Mutating a nanobody against a DUF2442 domain-containing protein

The target is a bacterial DUF2442 domain-containing protein: MLKVKKVQPNRNLTLNVELSDGRVGAFDMKPFVNKGVFVVLHDYDNFKKVRPFLSGVVWDNGADLSADTISCGLLSPNFKHSQDRVTKF

The starting nanobody, numbered sequentially along its chain, is: EVQLVESGGGLVQAGGSLRLSCVASGINFNLNWAAWYRQPPGNERDWVATIIDDSTNYADSVKGRFTVSRDNAKNTLYLQMNSLEPEDTATYYCWDVNNQIWGQGTLVTVSS

Computed backbone of the complex, before any changes:
């Protein structure tokens, strides 16, 4: 099961993320902070209060994102071979 | 602005060791979220190792042979490579997650 292992908030409204499959990258929250429960995250004092929770991340106000959502939008180098450890050269 | 420069590559015989360096320069950076990748000749870039704060992770193919480390005072990321094999031949790149930038790469050639 894919999980967020580590998350670090950045002042430019991105998250540095390490996933359980070894991927590391940045996730851009700017498209999300105009919607519903995420709106308060425009304020960095709120945005910085993020932590891994269940398989994804959660903020103190209860907003959350799944690991799958983060994975689909993660800005990282091509990781195909590192995710398939048993077949990797 | 922000630049990463890899060095330390070269020709080495199988079983040998090399230490690669990646020096970061520019405004407001740190290498707390960084990784090493390598690109074998004619192939895609492959993940080698990640260092996040004090936590490290390695590709299975290099576990026990490679060690990533960081010297924050010198803004330098290191990759210690031991027990090198011909399959380790590649151009090695460092990657900074925060700035989403690569270095220019340093070539490692392992002869049998």
């Amino acid at each position: 099961m894919l999980k967020v292992k580590k998350v670090q908030p950045n002042r430019n409204l991105t998250l540095n993320v390490e996933l359980s499959d070894g991927r590391v990258g940045a996730f851009d929250m700017k498209p999300f902070v105009n919607k519903g429960v995420f709106v308060v995250l425009h304020d960095y004092d709120n945005f910085k209060k993020v932590r891994p929770f269940l398989s994804g991340v959660v903020w103190d106000n209860g907003a959350d994102l799944s690991a799958d959502t983060i994975s689909c939008g993660l800005l990282s180098p091509n990781f195909k071979h590192s995710q398939d450890r048993v077949t990797k050269f | 602005e922000v630049q990463l420069v890899e060095s330390g590559g070269g020709l080495v015989q199988a079983g040998g060791s090399l230490r690669l360096s990646c020096v970061a320069s520019g405004i407001n950076f740190n290498l707390n979220w960084a990784a090493w990748y390598r690109q074998p000749p004619g192939n895609e870039r492959d993940w080698v190792a990640t260092i996040i704060d004090d936590s490290t992770n390695y590709a299975d193919s290099v576990k026990g042979r490679f060690t990533v480390s960081r010297d924050n005072a010198k803004n330098t990321l290191y990759l210690q490579m031991n027990s090198l094999e011909p399959e380790d031949t590649a151009t090695y790149y460092c990657w900074d997650v925060n700035n989403q930038i690569w270095g220019q790469g340093t070539l490692v050639t392992v002869s049998s």

All structures and binding changes here are computed predictions, not laboratory measurements.

1. What does Asn98→Ala, in the nanobody's CDR3, do to the starting design? It is predicted to be beneficial. Asn98 hydrogen-bonds to target Asn16, whereas alanine only grazes target Asn10 and Asn16. That bond appears dispensable, perhaps because it does little to repay the cost of taking two amides out of water. This variant becomes the working design.

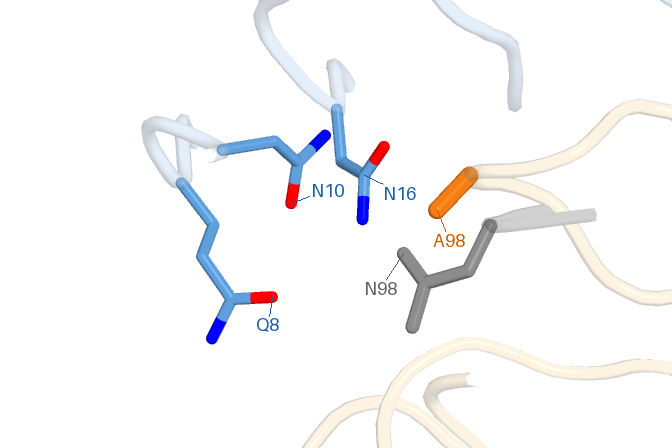
Asn98→Ala beside target Gln8, Asn10 and Asn16, with the old side chain in gray, the new one in orange and target residues in blue. Only one of the repeated predictions is pictured each time, with dashes for its possible hydrogen bonds; the text counts only contacts that most of the models share.

2. How does Ser55→Leu in CDR2 compare with the working design? The mutation is predicted to be neutral. Serine and leucine both merely brush target Lys6, so the larger hydrophobic side chain seems to find nothing to bury itself against. Elsewhere, binder Tyr37 gains contact with target Phe79, and binder Val97 trades target Val24 for Ala26. Ser55 stays.

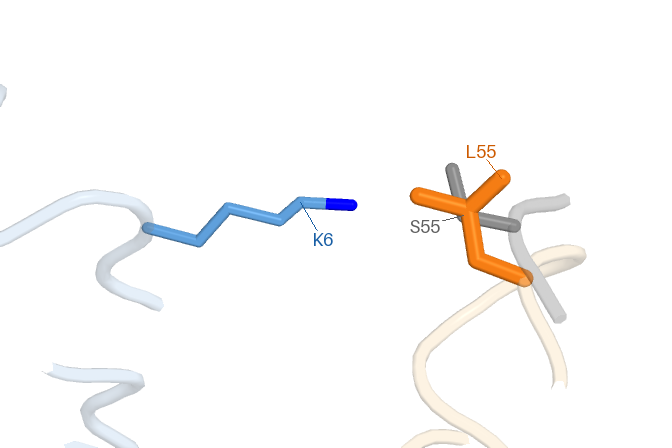
Ser55→Leu beside target Lys6.

3. What follows from Asp53→Lys + Val97→Leu, in CDR2 and CDR3? The pair is predicted to be strongly deleterious. Beforehand, Asp53 has no stable contact with the target, while Val97 rests against target Asn16, Val24 and Gly25. The variant cannot be placed on the target reliably, so its contacts offer no explanation. The charge reversal, the longer aliphatic side chain or both could be responsible, and neither is kept.

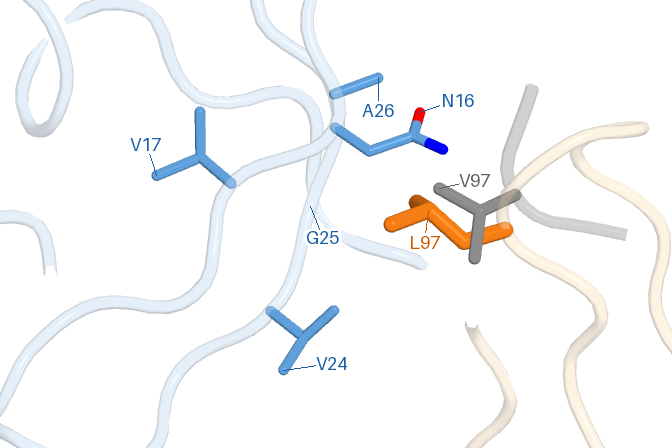
Val97→Leu with target Asn16, Val17, Val24, Gly25 and Ala26.

4. How does Ala98→Val in CDR3 fare? It is predicted to be deleterious. Alanine lightly touches target Asn10 and Asn16, valine grazes only Asn16, and binder Trp33 loses its packing against target Glu18. Valine branches right next to the backbone, which may sit awkwardly by these polar residues and shift the binder a little. The working design retains Ala98.

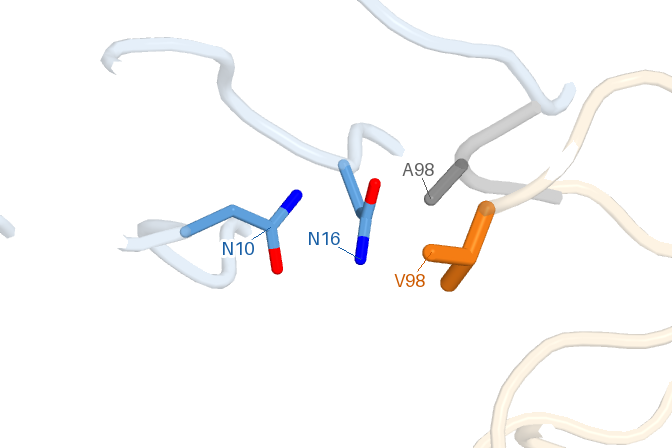
Ala98→Val beside target Asn10 and Asn16.

5. What is the effect of Trp33→Tyr in CDR1? The change is predicted to be strongly deleterious. Trp33 lies across the target's strands, contacting Lys6, Val7, Gln8, Asn16, Val17, Glu18 and Val24. With tyrosine, no trustworthy binding arrangement emerges. Tyrosine is also aromatic, but its single ring probably cannot cover the surface that the fused rings of tryptophan do. Trp33 is kept.

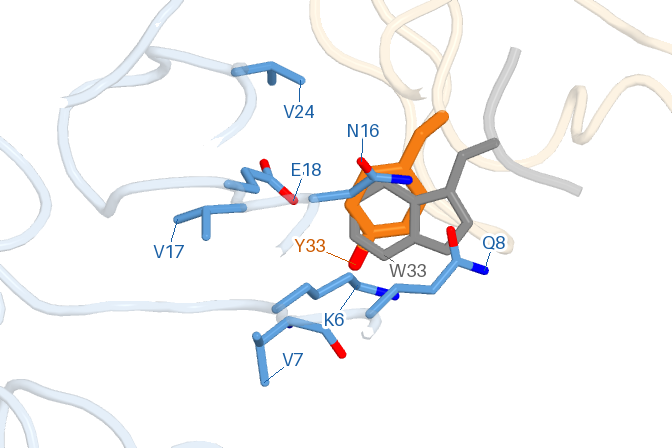
Trp33→Tyr among target Lys6, Val7, Gln8, Asn16, Val17, Glu18 and Val24.

6. And what of Trp33→Leu at the same CDR1 position? This too is predicted to be strongly deleterious. In place of tryptophan's broad contact with the target's strands, there is again no dependable model of the complex. Leucine is hydrophobic but smaller and not flat, which suggests that the site needs tryptophan's shape and area as well as its nonpolar character. The working design is unchanged.

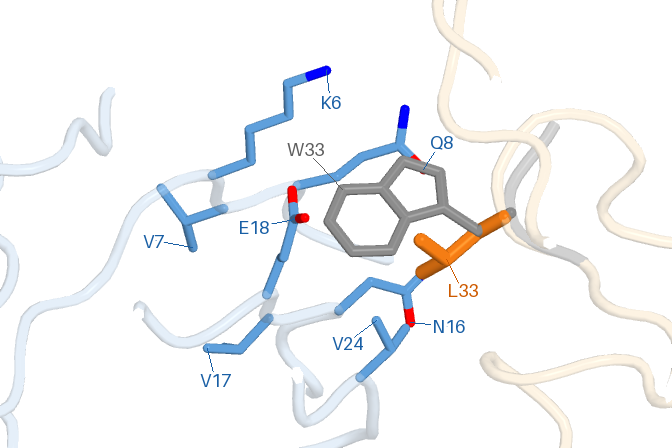
Trp33→Leu, laid onto the earlier design's pose, with target Lys6, Val7, Gln8, Asn16, Val17, Glu18 and Val24.

7. What happens with Trp95→Ile in CDR3? Isoleucine is predicted to be deleterious. Trp95 packs against Ser76 and Pro77 in a target loop, and without it the binder's placement becomes uncertain. Aromatic faces often stack well on proline rings, and a short, branched side chain would plausibly lose that fit. Trp95 remains.

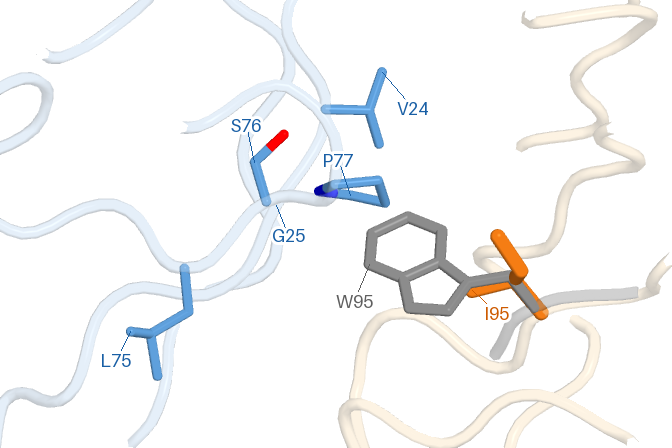
Trp95→Ile, laid onto the earlier design's pose, with target Val24, Gly25, Leu75, Ser76 and Pro77.

8. How does Ile52→Met in CDR2 turn out? It is predicted to be beneficial. Isoleucine contacts target Lys6, Glu18 and Val24, and methionine keeps Glu18 and Val24. Elsewhere, binder Arg45 gains packing on target Phe79 and binder Ala98 on target Asn10, while binder Val97 moves from target Val24 to Ala26. The local contacts alone do not explain the gain, but a flexible, unbranched side chain may let the whole interface settle better. Met52 joins Ala98 in the working design.

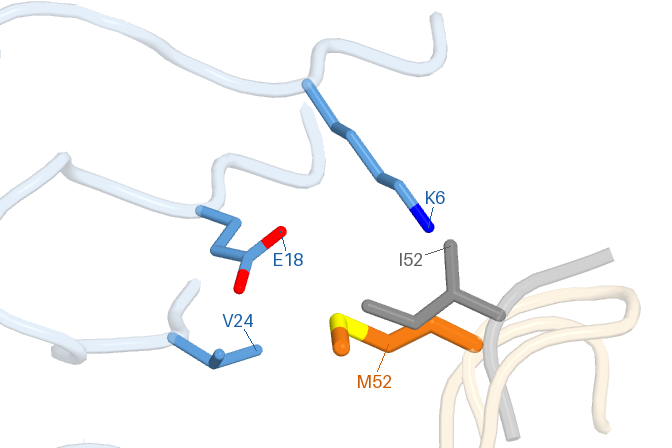
Ile52→Met beside target Lys6, Glu18 and Val24.

9. What does Asn99→Pro do in CDR3? The mutation is predicted to be deleterious. Asn99 hydrogen-bonds to Asn12 in a target loop, whereas proline makes no lasting contact. The packing of binder Arg45 on target Phe79 and of binder Ala98 on target Asn10 also disappears. Proline cannot donate a hydrogen bond and restricts the backbone, so it may both remove a link and reshape CDR3. Asn99 stays.

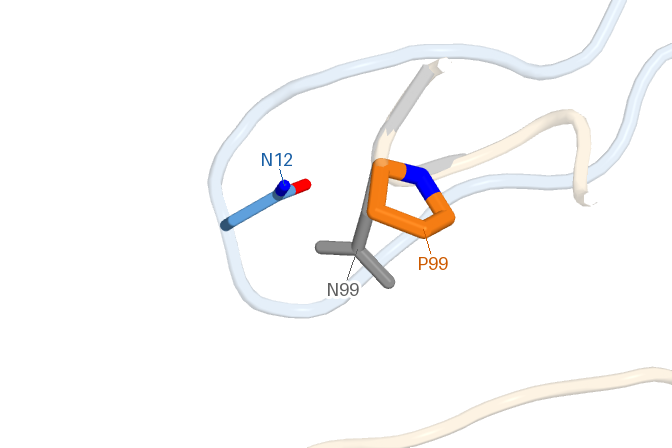
Asn99→Pro beside target Asn12.

10. What comes of Trp33→Glu in CDR1? It is predicted to be strongly deleterious. In the working design, Trp33 covers target Lys6, Gln8, Asn16, Val17, Glu18 and Val24, and the glutamate variant has no reliable position on the target. Glutamate could in principle pair with Lys6, but it would also approach the like charge of Glu18. Given the tyrosine and leucine results, losing the large ring is the likeliest cause. The mutation is discarded.

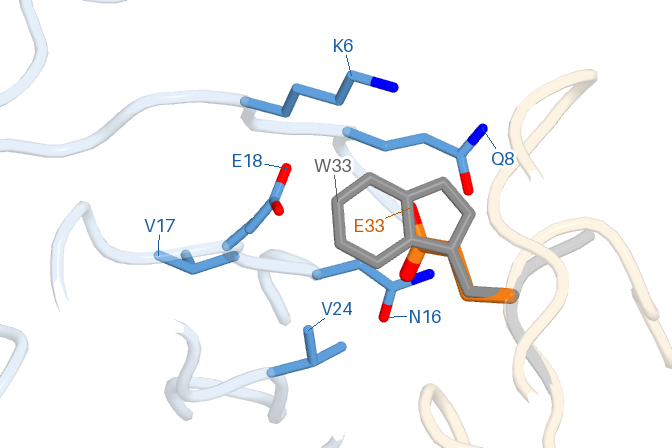
Trp33→Glu, laid onto the earlier design's pose, with target Lys6, Gln8, Asn16, Val17, Glu18 and Val24.

11. How does Val97→Asp in CDR3 compare? Aspartate is predicted to be strongly deleterious. Valine sits against target Asn16, Gly25 and Ala26, and after the change no convincing complex is modelled. Glycine and alanine present an uncharged surface suited to close packing. A carboxylate pressed there would probably shed water without finding a compensating positive charge. Val97 is retained.

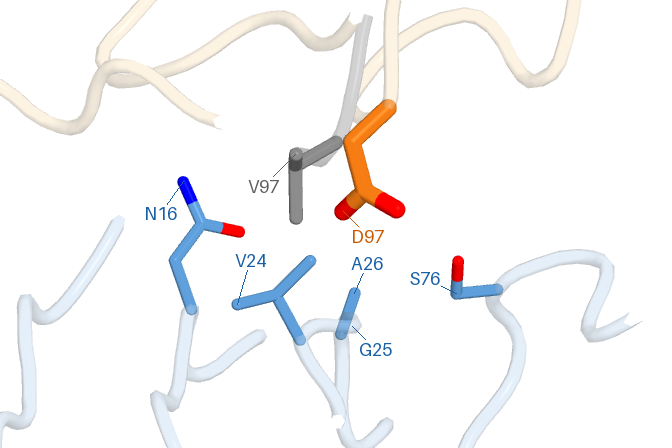
Val97→Asp with target Asn16, Val24, Gly25, Ala26 and Ser76.

12. What does Trp33→Tyr in CDR1 do now that the working design carries Met52? Once again it is predicted to be strongly deleterious. Tryptophan's contacts with target Lys6, Gln8, Asn16, Val17, Glu18 and Val24 give way to a binder that cannot be placed with confidence. Met52 touches part of the same patch but apparently cannot make up for the smaller ring. Trp33 stays in place.

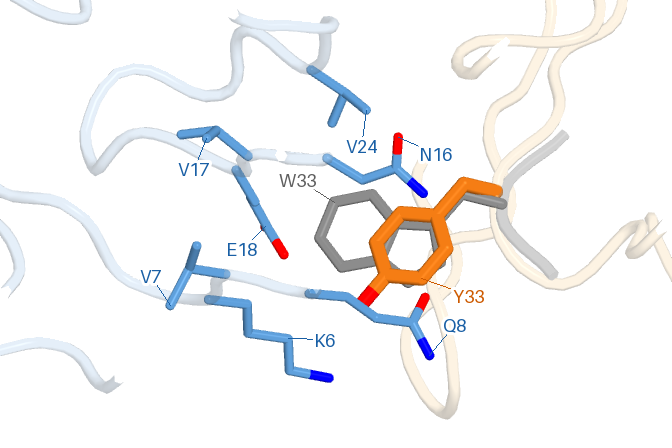
Trp33→Tyr with target Lys6, Val7, Gln8, Asn16, Val17, Glu18 and Val24.

13. What is the result of Asn57→Arg in CDR2? The change is predicted to be beneficial. Asn57 has no persistent target contact in the working design, while the longer, positively charged arginine forms a salt bridge with target Glu18. It also comes near the like charge of target Lys5, and binder Gln100 loses contact with target Ala26, but the new ion pair seems to outweigh both. The working design now carries Met52, Arg57 and Ala98.

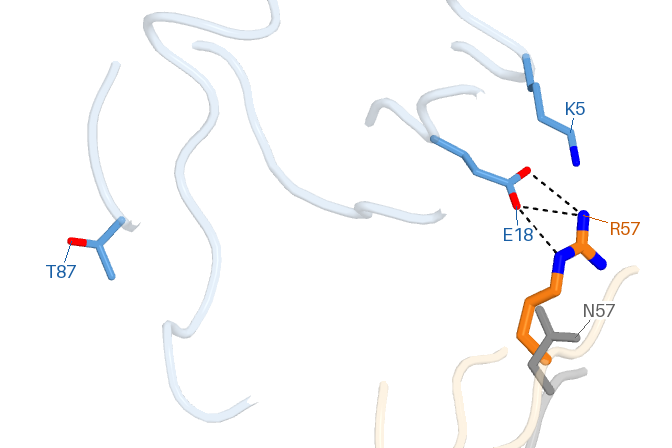
Asn57→Arg with target Lys5, Glu18 and Thr87.

14. What happens with Met52→Asp + Val97→Leu, in CDR2 and CDR3? Together they are predicted to be deleterious. Met52 packs on target Glu18 and Val24, whereas aspartate forms a salt bridge with target Lys6 but sits near the like charge of Glu18. Binder Arg57 loses its bridge to Glu18, and binder Asp53 its hydrogen bond to target Gln8. Leu97 keeps valine's contacts with target Asn16, Gly25 and Ala26 and adds the target's terminal Phe89, which also meets binder Trp33, Ala35 and Thr50. Disturbed charge pairing around Glu18 is a plausible cause, though neither mutation is tested alone. Both are dropped.

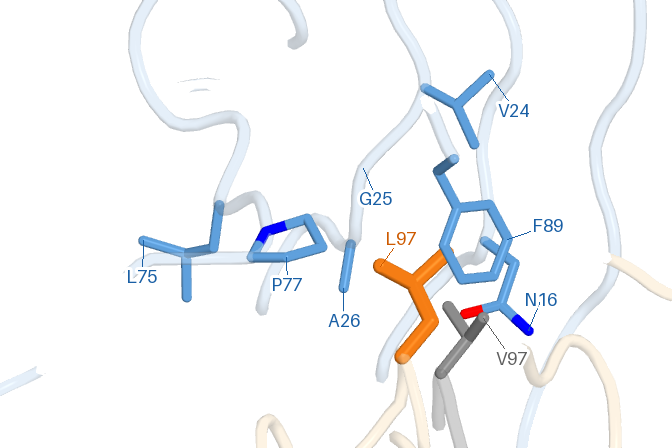
Val97→Leu with target Asn16, Val24, Gly25, Ala26, Leu75, Pro77 and Phe89.

15. How does Asn99→Pro + Gln100→His in CDR3 fare? The combination is predicted to be deleterious. Proline again gives up the hydrogen bond from Asn99 to target Asn12. Histidine preserves Gln100's packing on target Leu75 but not its hydrogen bond to that residue's backbone. Since proline was unfavorable by itself in variant 9, it could account for the result, and histidine's share is unknown. The working design keeps Asn99 and Gln100.

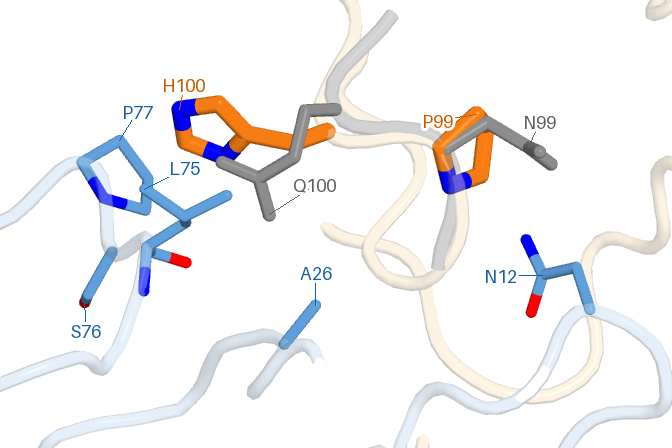
Asn99→Pro + Gln100→His with target Asn12, Ala26, Leu75, Ser76 and Pro77.

16. What does Leu31→Lys + Ala98→Glu, in CDR1 and CDR3, do? The pair is predicted to be beneficial. Leu31 only skims target Gln8, while Lys31 hydrogen-bonds to it through the backbone. Ala98 packs on target Asn10 and has a backbone hydrogen bond to Asn12, whereas Glu98 packs against both. Elsewhere, binder Asp54 gains a salt bridge with target Lys6, binder Met52 loses contact with target Val24, and binder Asp53 loses its hydrogen bond to target Gln8. Long polar side chains may suit this amide-rich edge, but the credit cannot be divided between them. Both mutations enter the working design.

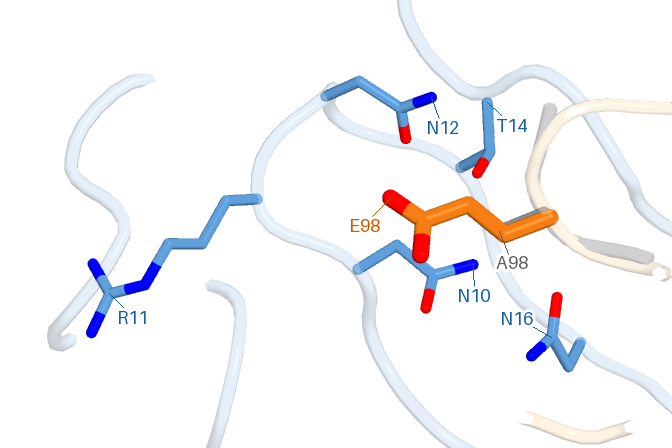
Ala98→Glu with target Asn10, Arg11, Asn12, Thr14 and Asn16.

The best design overall is variant 16, which differs from the start by Leu31→Lys + Ile52→Met + Asn57→Arg + Asn98→Glu. It is predicted to bind far better than the starting nanobody, and its interface is modelled with confidence.

Its sequence is: EVQLVESGGGLVQAGGSLRLSCVASGINFNKNWAAWYRQPPGNERDWVATIMDDSTRYADSVKGRFTVSRDNAKNTLYLQMNSLEPEDTATYYCWDVENQIWGQGTLVTVSS

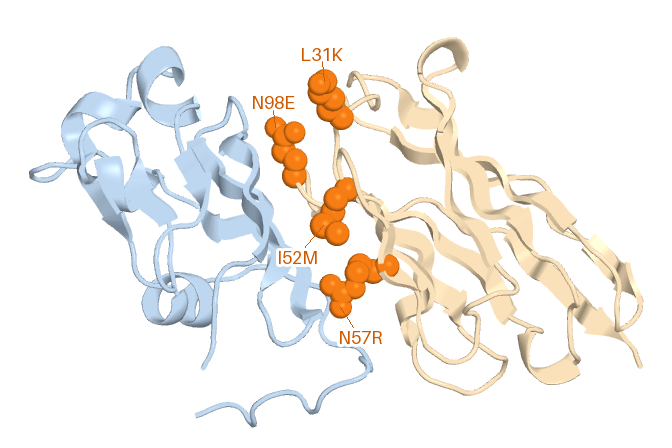
The whole final complex, with the target in pale blue, the binder in pale orange and the side chains that differ from the start as orange spheres.

For this target, the predictions favor an interface built on tryptophan at binder position 33, spread over the strands bearing target Lys6, Gln8, Asn16, Glu18 and Val24. Beside it, they favor a nonpolar valine at 97 against target Gly25 and Ala26. Binder Trp95 covers target Ser76 and Pro77, and the untested framework residues Tyr37, Arg45, Trp47 and Trp102 extend that contact along the loop from Pro77 to His81.

Around this core, the predictions favor flexible methionine at binder position 52, arginine at 57 to pair with target Glu18, and hydrogen-bonding amides at 99 and 100, with the evidence weaker at 100. Position 98 does better with alanine than with asparagine or valine, and glutamate there is favored in combination with Lys31. Leucine at 55 adds nothing. The changes to avoid are smaller side chains in place of Trp33 or Trp95, a negative charge at 97, proline at 99 and, less certainly, aspartate at 52 beside target Glu18.